# Reshaping a minibinder against FtsZ

Target, cell division protein FtsZ from Bacteroidales: MTDSCILENFQQPFPVSFKVIGIGTGAIDIIKEVESFGYNCVGSLVAKSTDDCIPMDDDKMAIIVAQDNEELANAIAKTYHDAGVLTIGLVYDADISCYDSIAIDSENIPEVIRILLAPLATMGYICYDFNDLCTTLRNRRFLKTLVADGKSIEDAVINMQRKMENVAVDKIEFISALLYFNRERLAAITMDDMAPFNNIISGLPESIDVIWGVNFDNTLSDDIIRLTFIMSGREL

Starting binder, a 73-residue minibinder: MIIDEIVESRFKDDEVDSYVKRAHVFVGEEGEKPTLADVAVTVDLDEETGEVTVRSEDRDPELIEAAIEALRS

Predicted complex (target, then binder):
């Protein structure tokens, strides 16, 4: 159950290792939605200048969100990137050298943020950690995310396959594949049930590296399996 | 309790800047199918240095050794 950050901290402020920084138009609404996720390991703010964003020793990842004002976004991103923080941009344009990976013109920015944060902010079962996310996204230039739900692993995989039809698979270099379900379903899922998931992965070109994991998300109804892909590549 | 399945993958790891092989070891009772509930250990092996990193909270030495043996074969 309990998110990994919460379970280990009884009465102290949680370490805030992951930052979401909104810039310019629409940032207030995006940050409000991110706060509603309830992830204790995530800090979020709307920045008006680089002075609002000083890298802290405990910072591990910064997600810079900017639908305009690319100059400020690049400056903030460069500050975190130079400090060794995994730096992700959800932007309309960017100086790519300021970031580890960017997504251009994302259609549902809060959903992308949730996909990126959920592996770290929900309770892990088949281990996937921050280093795995770094492996997927550090210095990869471009990223894309997908989410597909189903009543079973097979259904979620079928829905993901349909969404993958719109992705240039030959441009993907790395995929983090995460399954989510309510903890109450754990005992009912067999390794045979995993076969469709194994099959979608094995059907990918051998050039694509994959890390996979399983987390519990007790906000999902007990009849929903969620599959997410975090994909990256220099030409993606 | 026996080792029922070892699932392996390979990727270029960000931190060590080399290829890593990862094993998940699933345990179960003899003659029964494993479930996700039966996962016991996860181990990384750095292909260049031979360094082993245990990723899981469960650190049963027999399972770790089985994972290492599988990754080295």

The site spanned the target's strand residues 125–127 and 209–212, a helix carrying N131 and T135, and a largely nonpolar patch from L186 to M194. The binder met it with three strands and their loops. All structures and effects described here were computed, not measured.

Swaps refer to binder residues, and each mutant was compared with the parent, the best design up to that point.

## The second strand and the loop beyond it

F26Y+A37I was predicted to render the binder far less potent than the parent. F26 had rested on target M191, and A37 had touched target L186 while hydrogen-bonding through its backbone to Y125. The mutant had no reliable pose, so neither the added hydroxyl nor the added bulk could be singled out.

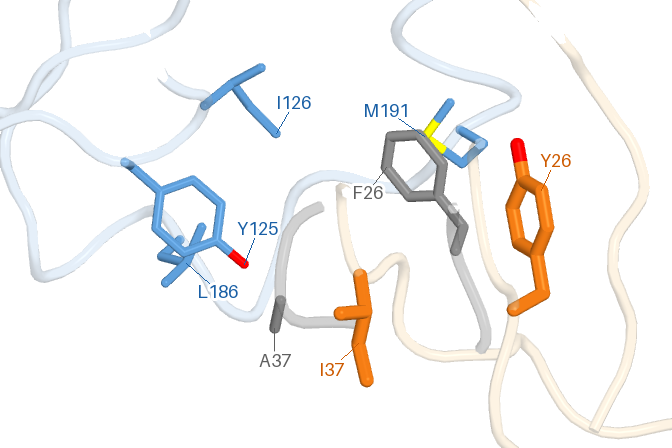
F26Y+A37I laid onto the parent's pose near target Y125, I126, L186 and M191, with old side chains gray, new ones orange and target residues blue. Dashes in these pictures mark polar contacts in a single prediction; some don't hold up in repeat predictions, and the text doesn't count them.

Modelling suggested that D13A+A37D severely hindered recognition, again leaving no dependable pose. Alanine could not reproduce D13's hydrogen bond to target N131, and a charge may have been unwelcome beside target L186.

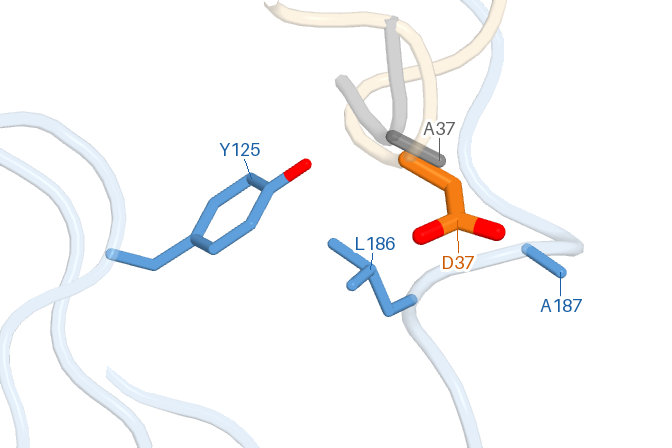
A37D with target Y125, L186 and A187.

G28Y+V39T was expected to make the binder bind better, and became the parent. Y28 made no lasting target contact, while residue 39 moved from the target's I126 to its Y125. Binder K33 traded a salt bridge with target D192 for contact with T190, and binder T35 settled against target A187 and I189. The benefit may have come indirectly, from a reseated loop.

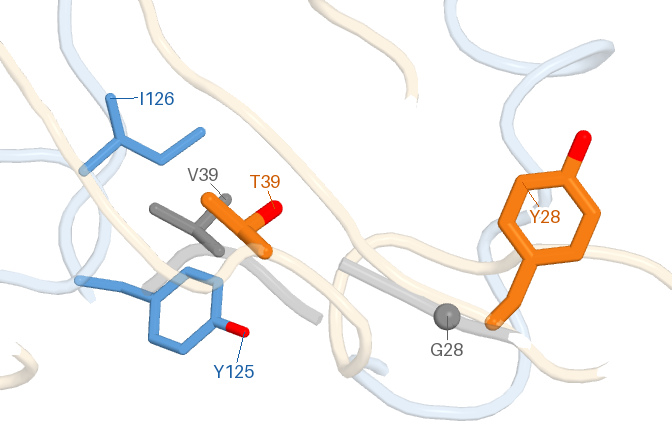
G28Y+V39T with target Y125 and I126.

## The first strand and the contacts around it

F11L+P34I was predicted to cut potency sharply, and no trustworthy pose emerged. F11 had lain against target F174, D209 and I211, and P34 had both touched target M191 and shared a backbone hydrogen bond with it. Losing either the aromatic ring or proline's rigidity could have been responsible.

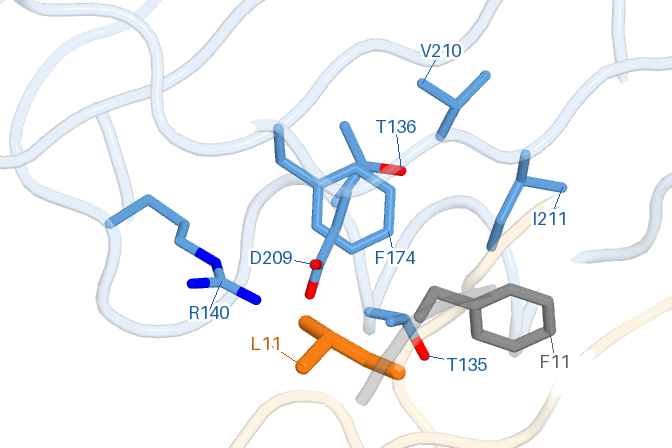
F11L laid onto the parent's pose near target F174, D209 and I211.

The model indicated that F11I+Y19Q also greatly impaired recognition, with the pose unresolved. Y19 had only grazed target D209, so suspicion fell on F11, whose flat ring probably covered target F174 and I211 better than a branched chain could.

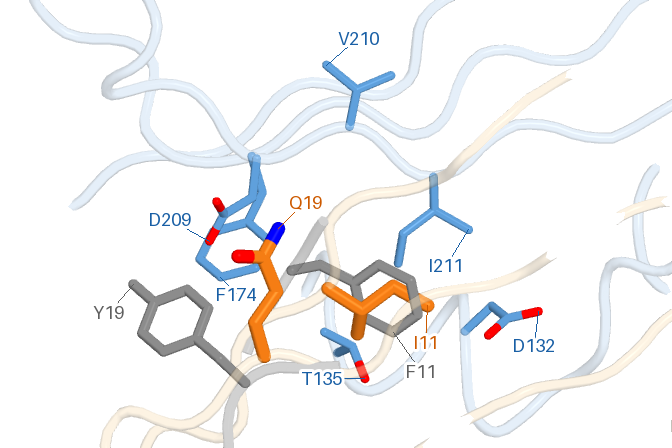
F11I+Y19Q with target F174, D209 and I211.

K12S+D14L made the binder bind worse in the prediction. S12 kept the backbone hydrogen bond to target D209 and added another. L14, however, merely touched target R138, whereas D14 had formed a salt bridge with it, contacted C134 and bonded to T135. Those losses seemed the likelier cause.

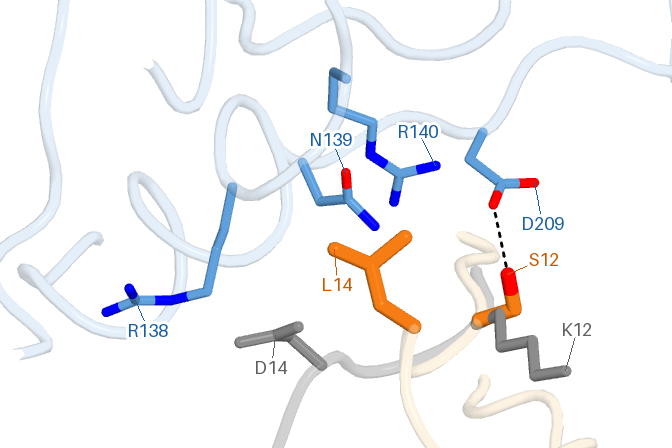
K12S+D14L near target R138 and D209, with the parent laid onto the new pose.

F26M+D38N was predicted to raise potency, and both swaps were carried forward. M26 still lay on target M191, and N38, like the aspartate, only brushed target Y125. The gains appeared elsewhere: binder R10 paired backbones with target V210, binder F11 touched that same valine, and binder A37 reached target A187. The local contacts did not show which swap helped.

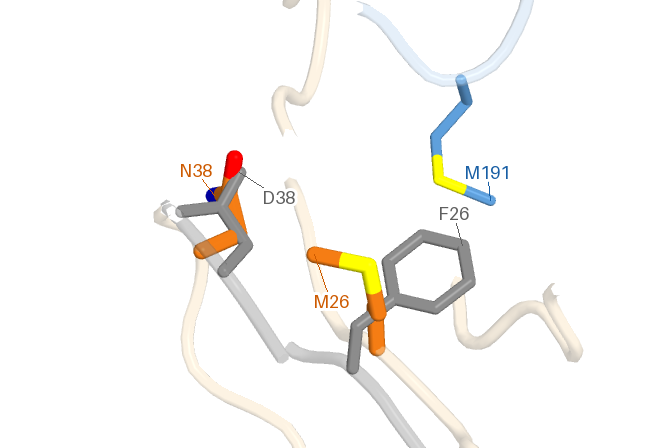
F26M+D38N with target M191.

Modelling suggested that K12P+H24Q strongly hindered recognition. Q24 retained histidine's contacts with target I126 and W212. P12 touched target F174 and D209 but lost the backbone hydrogen bond to D209, and binder R10's bond to target V210 went too. Proline lacks a backbone NH and plausibly disrupted the strand pairing.

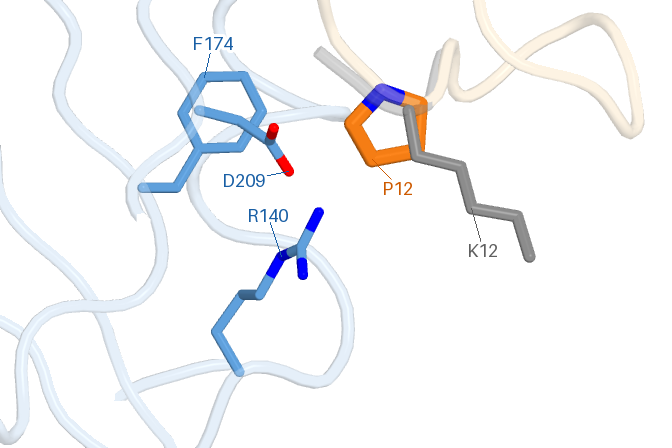
K12P with target R140, F174 and D209.

S9R+R10M was expected to make the binder bind far worse. S9 had bonded to the backbone of target V210, but the long arginine reached instead to that of I201, L204, P205 and I208. M10 lost the pairing with target V210, and binder I6 and V7 left target W212. The new bonds apparently did not repay a displaced strand.

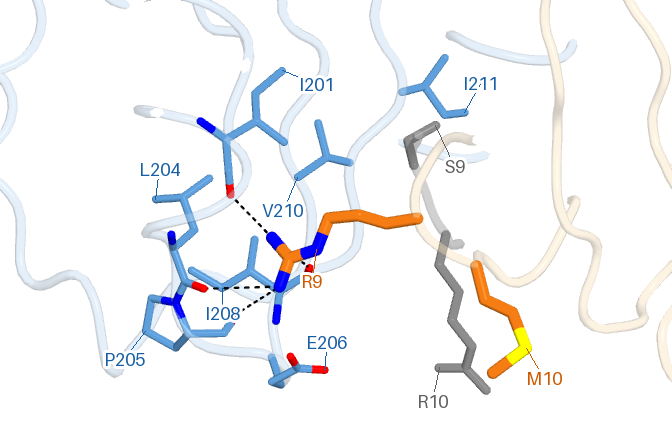
S9R+R10M with target I201, L204, P205, I208 and V210.

R10K+D13T was predicted to leave the binder much less potent. K10 preserved the backbone bond to target V210, but T13 lost the hydrogen bond to target N131, and neighbouring D14 let go of target T135. This pointed toward D13 as a support for the adjoining loop.

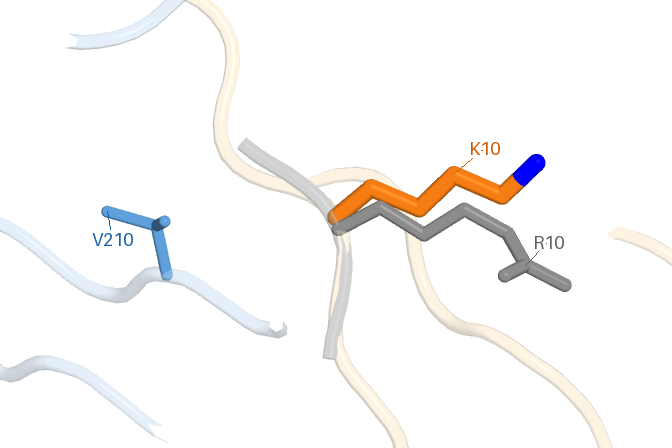
R10K with target V210.

In the model, K12N+Y19M had little effect on recognition, and the parent was retained. N12 kept the backbone bond to target D209, which M19 skimmed just as tyrosine had. Position 12 therefore seemed to contribute mainly through its backbone.

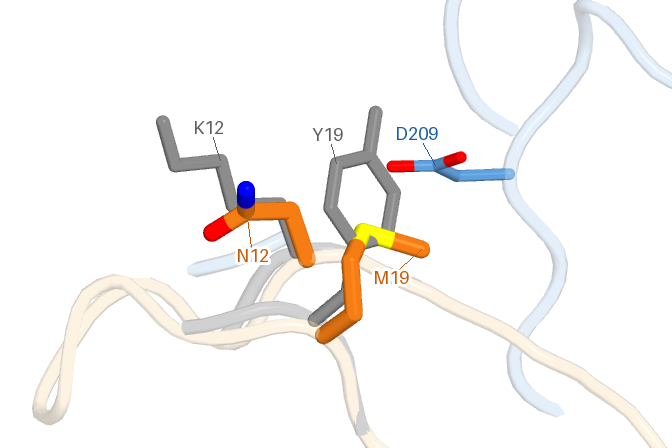
K12N+Y19M with target D209.

## The loops and the surface around target W212

D14Q+T35W made the binder bind much worse in the prediction. Q14 held on to target C134 and T135 and hydrogen-bonded to N131 and R138, but a neutral amide could not form the salt bridge. W35 kept target A187 and lost I189, while binder I6 and V7 shed contacts. Either swap could have been costly.

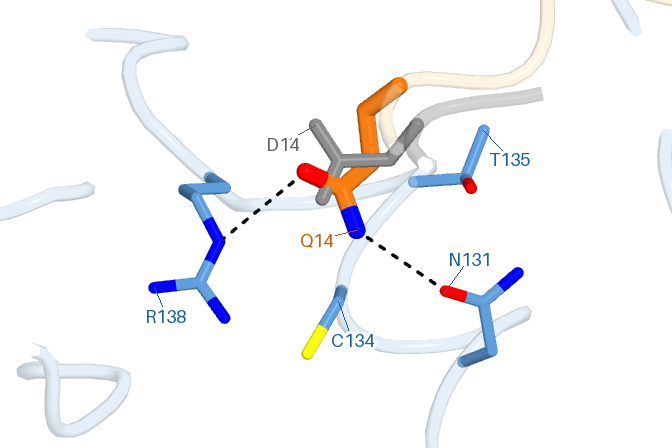
D14Q with target N131, C134, T135 and R138.

T35W+A37W was predicted to lower potency steeply. W37 exchanged the target's L186 and A187 for packing and a backbone bond with its Y125. W35 again lost target I189, and binder I6 and V7 shed the same contacts with target M191, W212 and N198. The repetition suggested that bulk at 35 disturbed the fit.

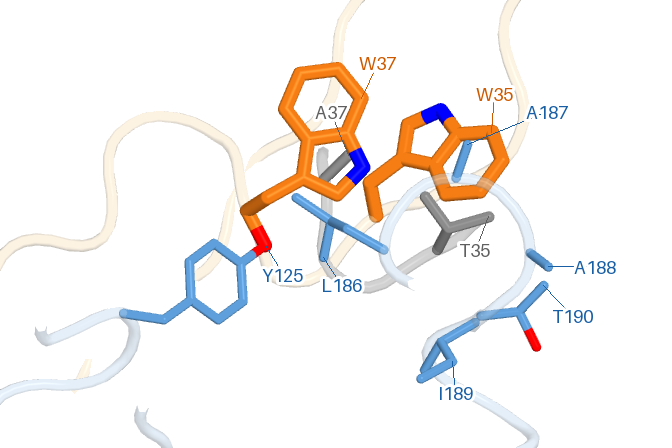
T35W+A37W with target Y125 and L186 through T190.

Modelling suggested that E5L+H24V left recognition about the same, so it was not adopted. L5 had no steady partner, where glutamate had grazed target M191, and binder P34 lost its backbone bond to that residue. V24 still touched target I126 and W212, implying that this packing did not require histidine.

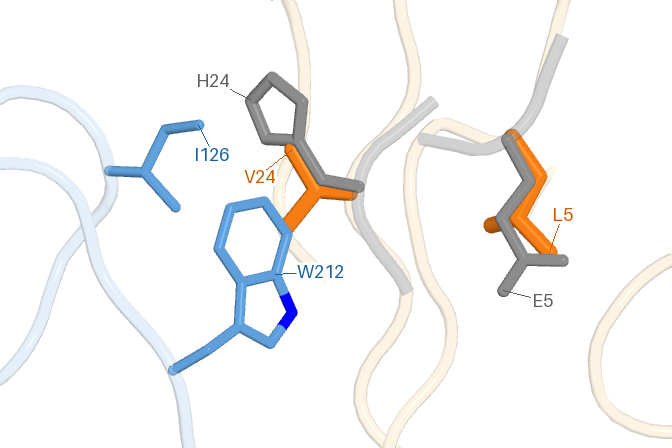
E5L+H24V with target I126 and W212.

K12P+D13S was expected to make the binder bind far worse. Proline again removed the backbone bond to target D209, and binder residues 9–11 lost their contacts with target V210. S13 also gave up the bond to target N131. Binder E15 picked up N131, apparently without compensating.

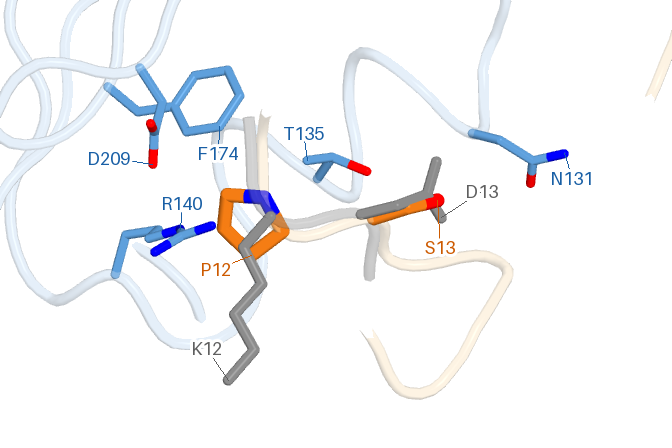
K12P+D13S with target N131, T135, F174 and D209.

V7H+A37V was predicted to render the binder far more potent, and became the parent. H7 kept valine's contacts with target N198 and W212 but not F197. V37 traded the target's L186 and A187 for a backbone bond to its Y125. The pose shifted: binder I3 and E5 met target M191 as I6 left it, and binder E15 bonded to target N131. This reseating may explain the gain, though neither swap was tested alone.

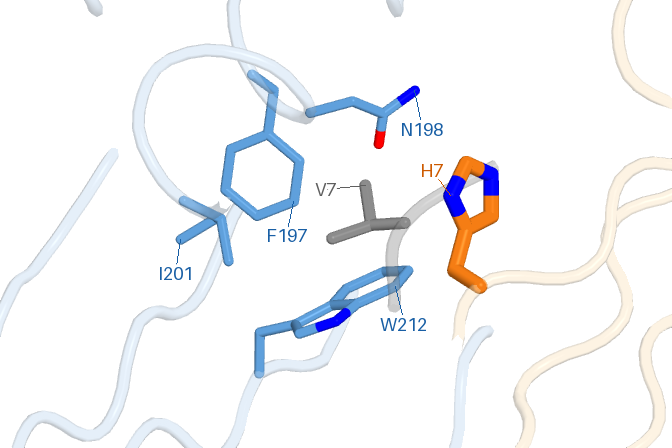
V7H with target F197, N198, I201 and W212.

The model indicated that F11M+E15M hindered recognition. M11 kept target I211 but lost F174 and D209, and M15 touched target N131 without the earlier backbone bond. Once more, a nonaromatic residue seemed a poor substitute at 11.

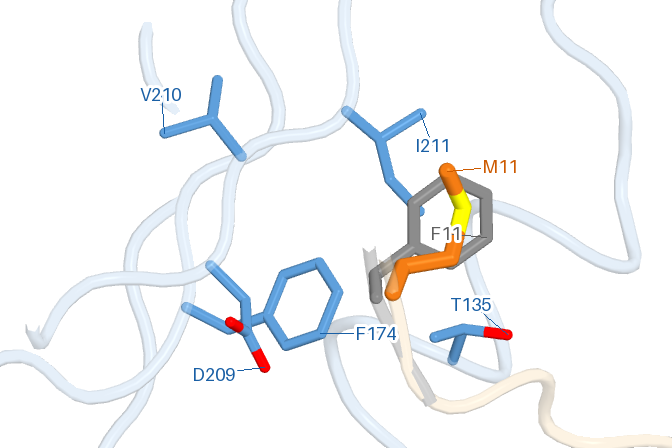
F11M with target F174, D209 and I211.

## The whole interface

The best design combined V7H+F26M+G28Y+V37 (from A37V) with D38N+V39T. It had a confidently modelled interface and was predicted to bind far better than the start.

Final binder: MIIDEIHESRFKDDEVDSYVKRAHVMVYEEGEKPTLVNTAVTVDLDEETGEVTVRSEDRDPELIEAAIEALRS

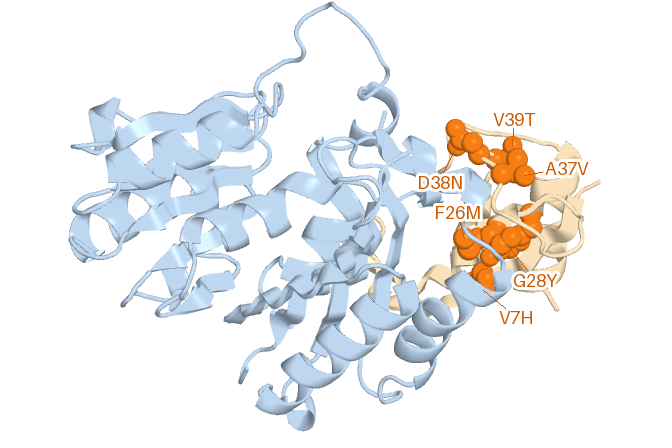
The final complex, with the target pale blue, the binder pale orange and side chains that differ from the start as orange spheres.

Because swaps came in pairs, the preferences at single positions remained inferences. Along the first strand, the predictions favored phenylalanine at binder position 11 against target F174 and I211, and they accepted histidine at 7 beside target N198 and W212. They also favored aspartates at 13 and 14, one bonding to target N131 and the other pairing with R138. Binder R22 and R55 supplied positive charge opposite target D132 and D129.

On the nonpolar side, the favored design placed M26, Y28 and L36 around target M194, with histidine or valine serving at 24. Its loop held a small threonine at 35, backbone bonds from P34, L36 and V37 to target M191, I189 and Y125 respectively, and N38 against target R183, L186 and F216.

The predictions disfavored designs with proline at 12, arginine at 9, tryptophan at 35, or replacements for F11, D13 or D14. Position 37 appeared selective: valine featured in the largest predicted gain, whereas isoleucine, aspartate and tryptophan each accompanied a large predicted loss.